# Mutations at a nanobody's interface with a MafI family immunity protein

The target is a MafI family immunity protein from Hyphomicrobiales: MEIFENSEQAVDKLRATLAGKIPEKAIQESQYYSDHDEYALSLELLLWGAHNCDFIMDDEQNSILKYLRDVIEIESHIDTEFHYYFKLFI

The starting binder is a nanobody (VHH) of 118 residues: QVQLVESGGGLVQPGGSLRLSCVASGFTSDFYFDNWFRQAPGKEREFVAGVFRHGDSTYYADSVKGRFTVSRDDAKNTVYLQMNSLKPEDTGVYYCKRRTSSGAGGLWGQGTQVTVSS

Modelled complex:
Amino acid sequence: MEIFENSEQAVDKLRATLAGKIPEKAIQESQYYSDHDEYALSLELLLWGAHNCDFIMDDEQNSILKYLRDVIEIESHIDTEFHYYFKLFI
Amino acid sequence: QVQLVESGGGLVQPGGSLRLSCVASGFTSDFYFDNWFRQAPGKEREFVAGVFRHGDSTYYADSVKGRFTVSRDDAKNTVYLQMNSLKPEDTGVYYCKRRTSSGAGGLWGQGTQVTVSS
């Protein structure tokens, strides 16, 4: 079970689980925006990287995404192209 | 109100070059990630190239690496796609998608046709 204090911590964990598995450019750009307190943009770049290589999230990653859906207004901040990553959370 | 206008498409022989432009009008840009997609008849739209505002770094689909160059000019509020060594499989409608840092959706242009044929 994962317990997160905030969006930064959750995004940092998701990025760590994706490193080496999605395009490195996505990892780098995500890190840049996290370093500038832009966690919705940081998340979006991870989803973009995953999308571009048809990456399938595992149970740990889906748990992080469930938390992020609860704390980020995804309808307002995440590109609709990537909303399908959240649809498993009925 | 913001509009994206693509231009520069046309008919070209294999091995030729084209330069596509996507200009944004109607407001001050805060675009952080700009992309080109393409769609051939009967196929799904596919990613071609992107450029990030941070560091002007770029990312390309494998099928276009080494032949296409994406770039941006913030003073003109424009993103470019330089296409060299064109092949018939590059034929399609090319769409610009520009993503702002402050909204939920990307902005899409209406597309510009590129036809590579003898």
């Amino acid at each position: 079970m994962e317990i997160f204090e905030n969006s930064e911590q959750a995004v940092d964990k998701l990025r760590a689980t994706l490193a080496g598995k999605i395009p490195e450019k996505a990892i780098q750009e995500s890190q840049y925006y996290s370093d500038h307190d832009e966690y919705a943009l940081s998340l979006e770049l991870l989803l973009w990287g995953a999308h571009n290589c048809d990456f399938i999230m595992d149970d740990e990653q889906n748990s992080i995404l469930k938390y992020l859906r609860d704390v980020i207004e995804i309808e307002s901040h995440i590109d609709t192209e990537f909303h399908y990553y959240f649809k498993l959370f009925i | 109100q913001v509009q994206l206008v693509e231009s520069g498409g046309g008919l070209v022989q294999p091995g030729g070059s084209l330069r596509l432009s996507c200009v944004a009008s109607g407001f001050t840009s805060d675009f952080y990630f700009d992309n080109w997609f393409r769609q051939a008849p009967g196929k799904e739209r596919e990613f071609v190239a992107g450029v990030f505002r941070h560091g002007d770094s770029t990312y390309y689909a494998d099928s276009v690496k080494g032949r296409f160059t994406v770039s941006r000019d913030d003073a003109k509020n424009t993103v470019y796609l330089q296409m060299n060594s064109l092949k018939p499989e590059d034929t399609g409608v090319y769409y610009c998608k520009r993503r702002t840092s402050s909204g939920a959706g990307g902005l899409w242009g209406q597309g510009t046709q590129v036809t590579v044929s003898s």

The site is mostly helical. On the target, Tyr33, Leu41, Leu45 and Trp48 form a hydrophobic surface, accompanied by acidic Glu29, Glu38, Glu44, Asp79 and Glu81. Aromatic residues from the binder's CDR1 and CDR2 loops cover this surface, while Lys97 and Arg99 in CDR3 form salt bridges.

Numbering is sequential along each chain and follows no antibody scheme. All mutations are in the binder, and each candidate is compared with its parent, the best design so far. The structures and binding outcomes are predictions, with no experimental measurements behind them.

## Candidate 1: p.His54Ile, p.Ser57Asn, p.Tyr59Gln

With p.His54Ile, p.Ser57Asn and p.Tyr59Gln in CDR2, predicted binding is much weaker. In the parent, His54 and Ser57 hydrogen-bond to target Glu29, and Tyr59 rests against target Pro23, Lys25 and Trp48. The candidate cannot be placed reliably on the target. Isoleucine's side chain cannot hydrogen-bond and glutamine lacks a ring, so both polar and packing losses may contribute.

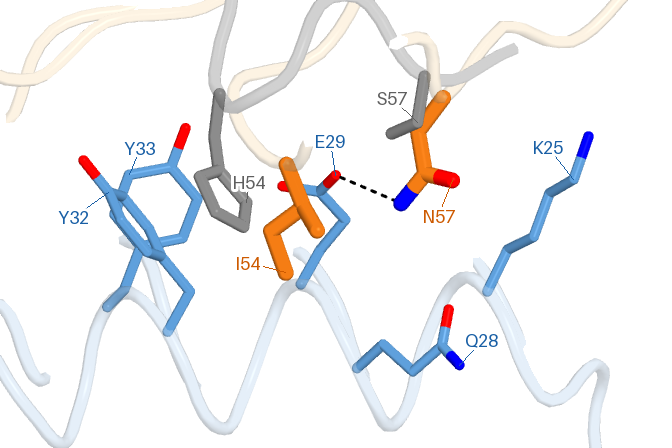
Binder p.His54Ile and p.Ser57Asn are shown near target Lys25, Glu29 and Tyr32, with old side chains gray, new ones orange and target residues blue. The close-ups each come from a single predicted structure, whose polar contacts are dashed; the description keeps to bonds found in a majority of the models.

## Candidate 2: p.Phe33Leu, p.His54Ser

Pairing p.Phe33Leu with p.His54Ser is predicted to be severely damaging. The parent's Phe33, in CDR1, lies against target Leu45 and Trp48, while its His54 contacts target Glu29 and Tyr32. Both replacements are smaller and may fall short of these partners, although no dependable complex emerges to show this.

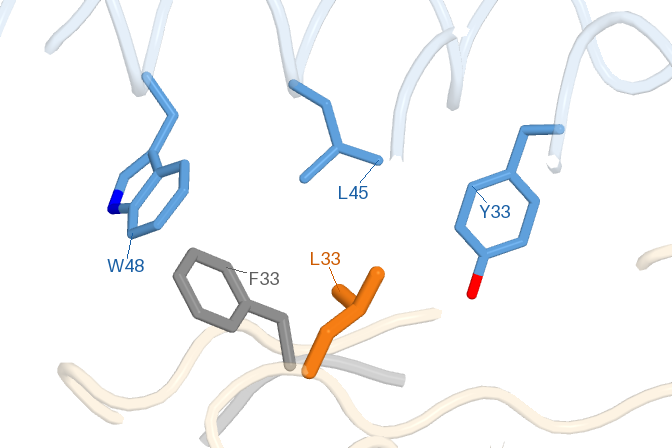
The p.Phe33Leu mutation appears with target Tyr33, Leu45 and Trp48.

## Candidate 3: p.Phe33Pro, p.Ser57Lys, p.Ala104Gly

Predicted binding weakens sharply with p.Phe33Pro, p.Ser57Lys and p.Ala104Gly. The binder gives up a ring on the hydrophobic surface, a hydroxyl bonded to target Glu29 and a methyl group beside target Ser76. Its new orientation is uncertain. Proline may also distort CDR1, and lysine may be too long for serine's place despite its complementary charge.

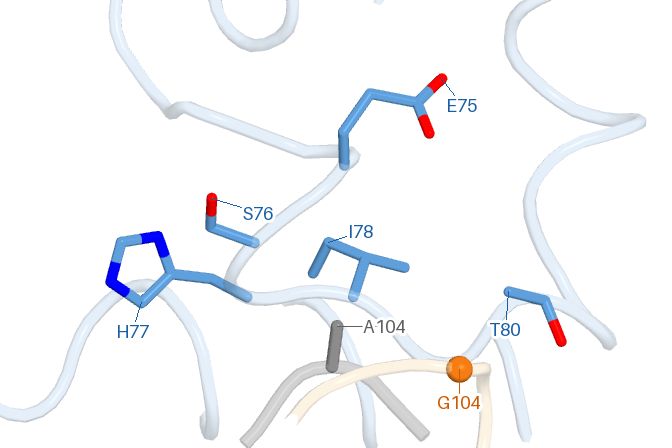
The p.Ala104Gly mutation is shown near target Ser76, His77 and Thr80, with the candidate laid onto the parent's pose.

## Candidate 4: p.Phe33Leu, p.Gly103Ser

Together, p.Phe33Leu and p.Gly103Ser give much weaker predicted binding. The parent's Gly103, in CDR3, only grazes target Ser76 and His77, whereas its Phe33 sits against target Leu45 and Trp48. Leucine preserves hydrophobicity without a flat aromatic face, but the new contacts are unresolved and this pair does not separate the two effects.

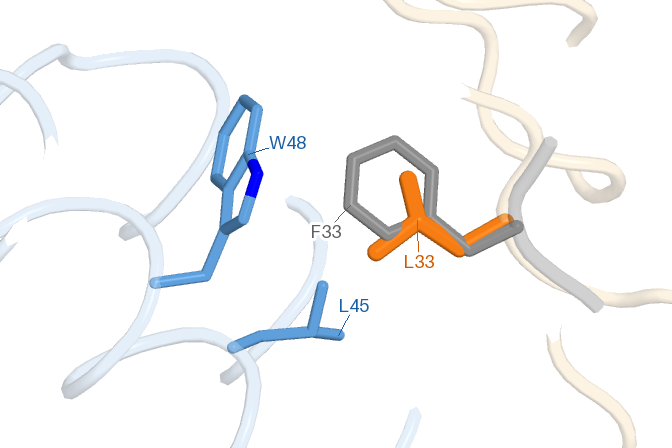
Target Leu45 and Trp48 are drawn beside p.Phe33Leu.

## Candidate 5: p.Phe33Leu, p.Asp56Gly, p.Gly103Ser

The combination of p.Phe33Leu, p.Asp56Gly and p.Gly103Ser is predicted to be highly damaging. Binder Asp56 has no consistent target partner in the parent. Removing its negative charge might seem suited to an acidic site, yet it fails to rescue the other two mutations, and the binding mode remains undefined.

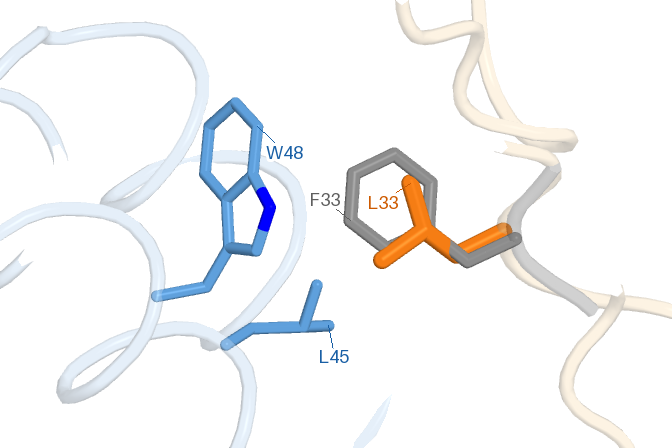
This view shows p.Phe33Leu with target Leu45 and Trp48.

## Candidate 6: p.Tyr32Leu, p.Phe33Ala, p.Ala104Gly

Introducing p.Tyr32Leu, p.Phe33Ala and p.Ala104Gly makes predicted binding far weaker. In the parent, binder Tyr32 packs against target Tyr33, Leu41 and Leu45 and hydrogen-bonds to target Glu44. Losing that hydroxyl and both neighbouring CDR1 rings plausibly explains the lack of a credible complex, though the extra glycine in CDR3 may contribute.

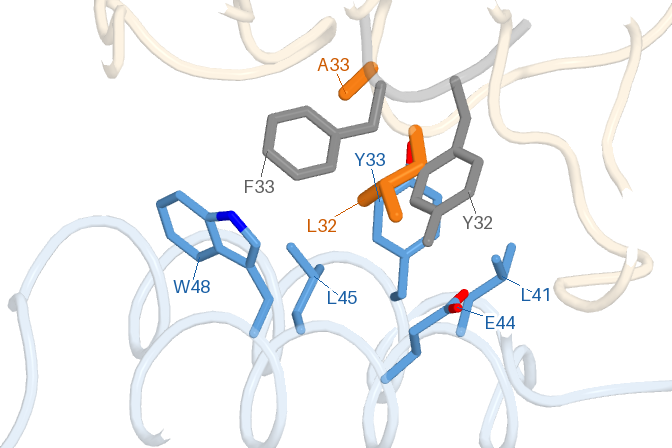
Binder p.Tyr32Leu and p.Phe33Ala appear with target Tyr33, Leu41, Glu44, Leu45 and Trp48.

## Candidate 7: p.Thr100Arg

With p.Thr100Arg, predicted binding is stronger, and this candidate becomes the parent. Neither threonine nor arginine at this CDR3 position makes a persistent target contact, so contacts do not explain the gain. Longer-range attraction to the acidic site is one possibility.

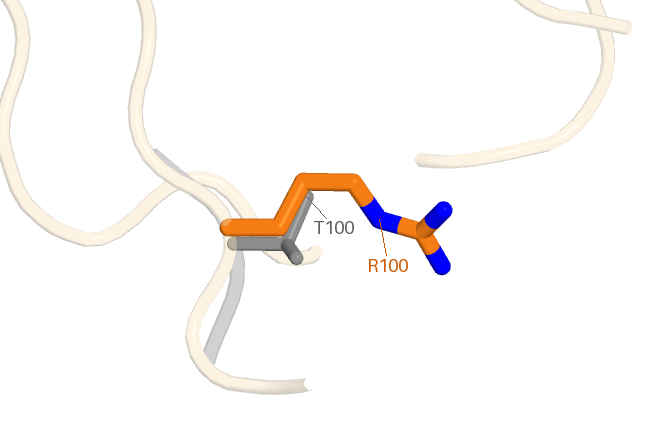
The p.Thr100Arg mutation is shown with no target residue close enough to draw.

## Candidate 8: p.Phe52Tyr

On its own, p.Phe52Tyr is predicted to be severely damaging. The parent's Phe52, in CDR2, nestles among target Lys25, Glu29, Leu45 and Trp48. Tyrosine adds only a hydroxyl, yet the binder no longer has a trustworthy placement. The surroundings probably offer that group too little room or no suitable hydrogen-bond partner.

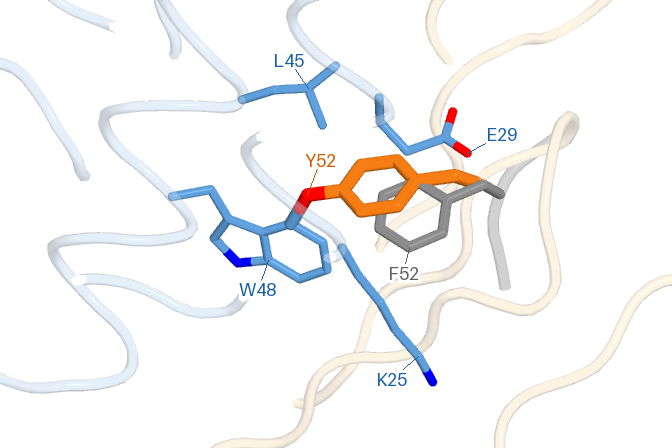
Target Lys25, Glu29, Leu45 and Trp48 are drawn around p.Phe52Tyr.

## Candidate 9: p.Phe33Ala, p.Arg99Ala, p.Ser101Gln

Predicted binding is far weaker after p.Phe33Ala, p.Arg99Ala and p.Ser101Gln. The parent's Arg99 forms salt bridges with target Glu44 and Asp79 and hydrogen-bonds to the backbone of target His77, while its Ser101 merely brushes target Leu41. The candidate's contacts are unclear, but removing this charged network along with the Phe33 ring is a likely cause.

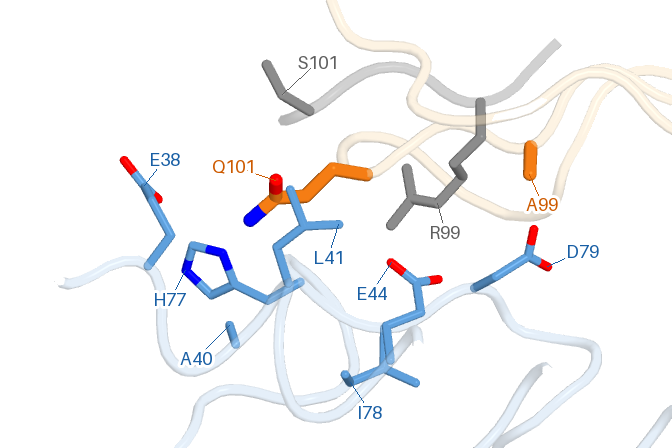
Binder p.Arg99Ala and p.Ser101Gln appear near target Leu41, Glu44, His77 and Asp79.

## Candidate 10: p.Gly103Ser

Alone, p.Gly103Ser gives weaker predicted binding. Glycine lightly touches target Ser76 and His77, and serine retains only the marginal Ser76 contact. So small a difference does not clearly account for the result. The penalty is milder than in candidate 4, suggesting that p.Phe33Leu adds to the damage there, although the parents differ.

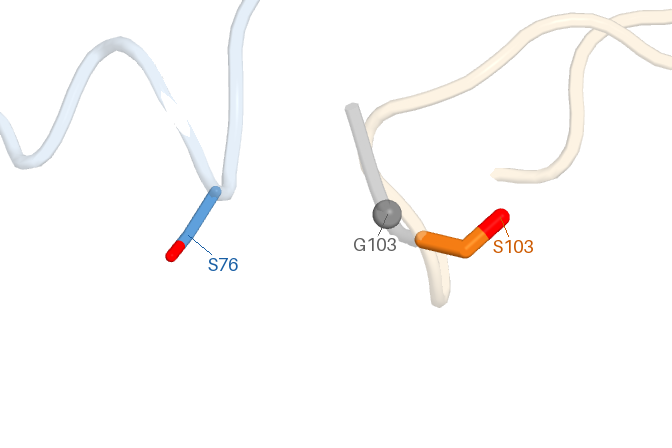
The p.Gly103Ser mutation is drawn beside target Ser76.

## Candidate 11: p.Ser101Phe

The p.Ser101Phe mutation is predicted to be tolerated, with essentially unchanged binding, and is not carried forward. Where serine skims target Leu41, phenylalanine packs against it and target Tyr33. Meanwhile, binder Arg99 loses target Glu44 and His77, gaining a salt bridge to Glu81 and packing with Phe82, and the backbone of binder Gly106 hydrogen-bonds to target Asp79. These gains and losses may cancel.

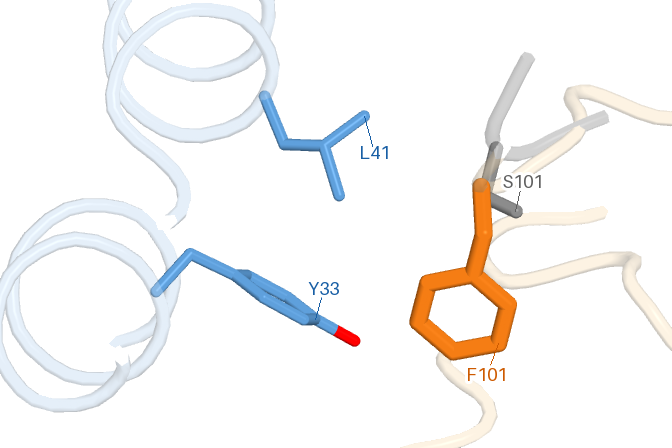
Target Tyr33 and Leu41 are shown with p.Ser101Phe.

## Candidate 12: p.Phe52Leu, p.Tyr59Asn, p.Gly105Lys

Combining p.Phe52Leu, p.Tyr59Asn and p.Gly105Lys greatly weakens predicted binding. The parent's Phe52 and Tyr59 both contact target Lys25 and Trp48, whereas its Gly105 scarcely reaches target Asp79. No reliable arrangement is found for the candidate. The lost rings are the likelier cause, since leucine and asparagine offer smaller packing surfaces.

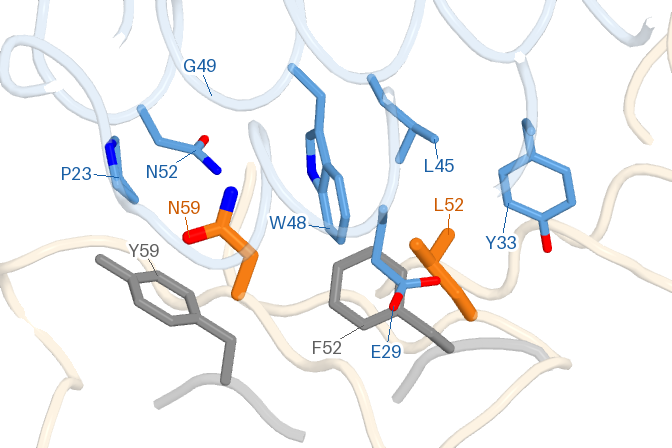
Binder p.Phe52Leu and p.Tyr59Asn appear near target Pro23, Glu29, Leu45 and Trp48.

## Candidate 13: p.Phe33Ile, p.Tyr59Phe, p.Gly106Ser

The set p.Phe33Ile, p.Tyr59Phe and p.Gly106Ser is predicted to be highly damaging. Binder Ile33 keeps target Leu45 but loses Trp48, and binder Phe59 keeps target Pro23 and Trp48 but loses Lys25. Binder Ser106 turns a glancing contact with target Asp79 into a hydrogen bond, which apparently cannot offset the reduced packing.

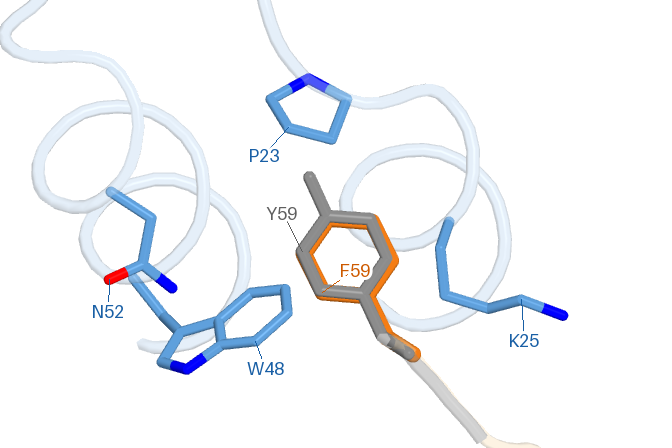
The p.Tyr59Phe mutation is shown with target Pro23, Lys25, Trp48 and Asn52.

## Candidate 14: p.Ser101Lys, p.Gly105Lys, p.Gly106Ser

Together, p.Ser101Lys, p.Gly105Lys and p.Gly106Ser are predicted to be advantageous, and all three join Arg100 in the parent. Binder Lys101 packs against target Leu41, which serine hardly reaches, and binder Ser106 hydrogen-bonds to target Asp79. Binder Lys105 has no lasting contact. The new interactions and the added positive charge may all help, but no single mutation can be credited.

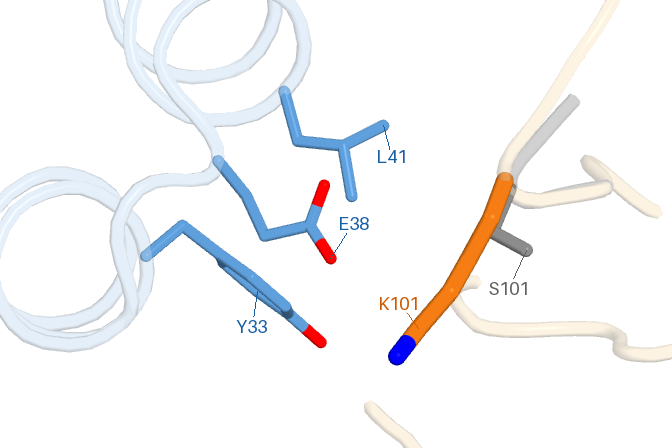
Target Tyr33, Glu38 and Leu41 are drawn beside p.Ser101Lys.

## Candidate 15: p.His54Gln, p.Tyr59Met, p.Arg99Asn

With p.His54Gln, p.Tyr59Met and p.Arg99Asn, predicted binding is much weaker. The replaced residues engage target Glu29, the patch around Trp48, and the Glu44 and Asp79 pair, respectively. The resulting geometry is uncertain, but short, neutral asparagine cannot reproduce arginine's salt bridges, and losing the CDR2 rings may compound the cost.

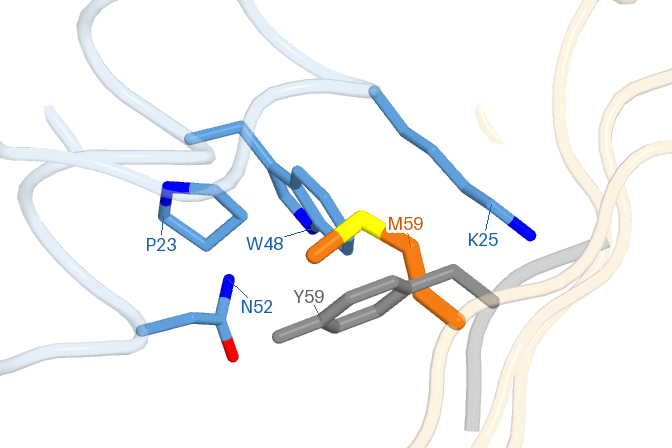
Binder p.Tyr59Met appears with target Pro23, Lys25, Trp48 and Asn52.

## Candidate 16: p.Phe52Met, p.Ala104Leu

The pair p.Phe52Met and p.Ala104Leu is predicted to be severely damaging. In the current parent, Ala104 lies against target Ser76 and makes backbone-to-backbone hydrogen bonds with target Ser76 and Thr80. Leucine may obstruct this close approach, while flexible methionine may fill the Phe52 position poorly. No convincing complex is available to check either inference.

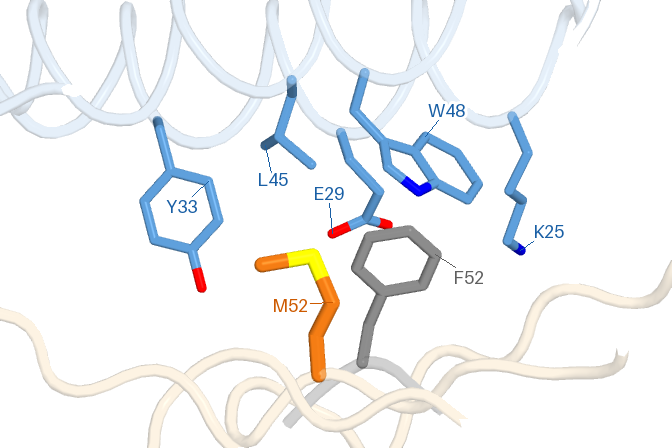
The p.Phe52Met mutation is drawn among target Lys25, Glu29, Tyr33, Leu45 and Trp48.

## Candidate 17: p.Tyr32Met, p.Ala104Leu, p.Ser106Gly

Predicted binding becomes far weaker with p.Tyr32Met, p.Ala104Leu and p.Ser106Gly. Binder Met32 retains target Tyr33 and Leu41 but loses Leu45 and the Glu44 hydrogen bond. Binder Leu104 lacks alanine's backbone bonds, and target Asp79 loses its bonds to binder positions 99 and 106. New packing of framework Phe47 against target Trp48 and Asn52 seems insufficient compensation.

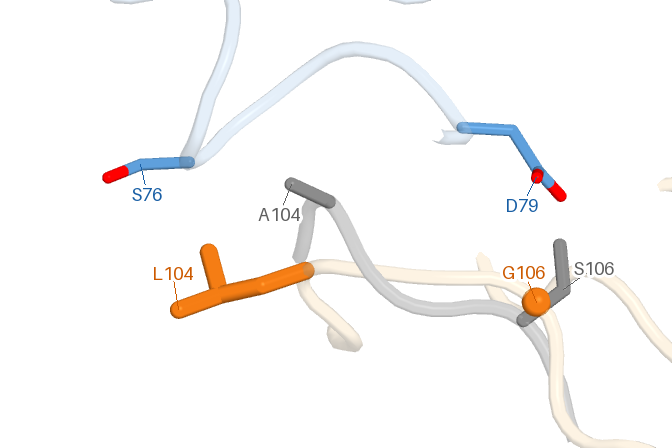
Binder p.Ala104Leu and p.Ser106Gly appear with target Ser76 and Asp79, with the parent laid onto the new pose.

## Candidate 18: p.Tyr32Lys, p.Thr58Leu, p.Tyr59Asn

Introducing p.Tyr32Lys, p.Thr58Leu and p.Tyr59Asn is predicted to be highly damaging. The parent's Thr58 only grazes target Lys25, so the two tyrosines probably matter more. Lysine would bring a charge beside target Leu41 and Leu45, and asparagine would cover less of target Trp48, though the candidate's placement is unresolved.

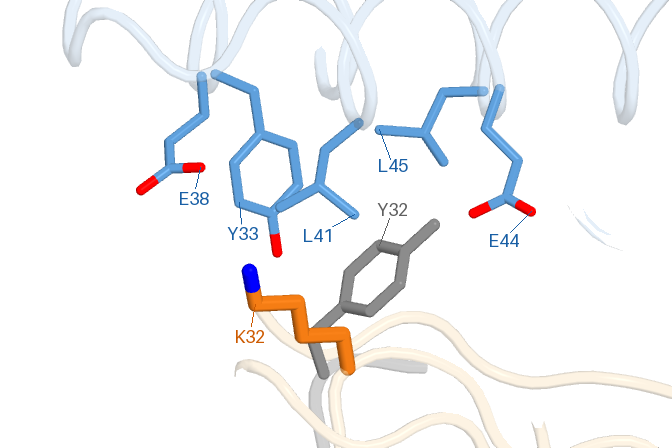
Target Tyr33, Leu41, Glu44 and Leu45 are shown around p.Tyr32Lys.

## Candidate 19: p.Gly55Asn, p.Gly103Tyr

With p.Gly55Asn and p.Gly103Tyr, predicted binding is stronger, and both are kept. Binder Asn55 just reaches target Glu29, and binder Tyr103, like glycine, only brushes target Ser76 and His77, so their own contacts explain little.

Elsewhere, binder His54 and Lys101 gain packing with target Tyr33 and Glu38, respectively, and binder Ser57 hydrogen-bonds to target Lys25. Binder Arg99 loses its packing with target Glu44 and its hydrogen bond to His77, and binder Ser106 loses its bond to target Asp79. The benefit may come from this readjustment.

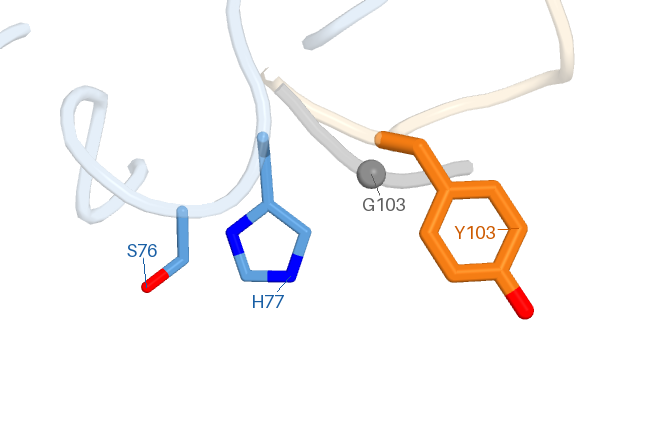
The p.Gly103Tyr mutation is drawn with target Ser76 and His77.

## The design with p.Gly55Asn, p.Thr100Arg, p.Ser101Lys, p.Gly103Tyr, p.Gly105Lys and p.Gly106Ser

Candidate 19 is the best design overall, with a confidently modelled interface and much stronger predicted binding than the starting nanobody.

Its sequence is: QVQLVESGGGLVQPGGSLRLSCVASGFTSDFYFDNWFRQAPGKEREFVAGVFRHNDSTYYADSVKGRFTVSRDDAKNTVYLQMNSLKPEDTGVYYCKRRRKSYAKSLWGQGTQVTVSS

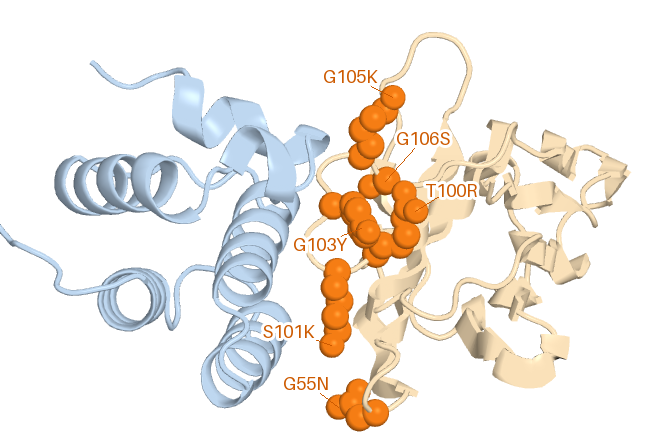
The whole final complex shows the target in pale blue, the binder in pale orange and side chains that differ from the start as orange spheres.

## What the predictions favor against this target

The predictions favor an aromatic core of binder Tyr32, Phe33, Phe52 and Tyr59 over the surface around target Leu41, Leu45 and Trp48. Polar residues border it: binder His54 and Ser57 hydrogen-bond to target Glu29, while binder Lys97, Arg99 and Lys101 form salt bridges with target Glu38, Glu44, Asp79 and Glu81. Small binder Ala104 appears suited to backbone pairing with target Ser76 and Thr80.

Predicted gains come mainly from CDR3, with the core left intact. Added positive charge features in two improvements, even at positions without direct contacts. Binder position 101 accepts larger side chains that reach target Leu41. Position 103 follows no simple size rule, since serine is unfavorable while tyrosine is accepted alongside Asn55.

The predictions disfavor adding a hydroxyl to binder Phe52, the clearest result from a single mutation. They also argue against shrinking the core rings, removing the charge at position 99 or placing leucine at 104, although these cautions rest on combined mutations.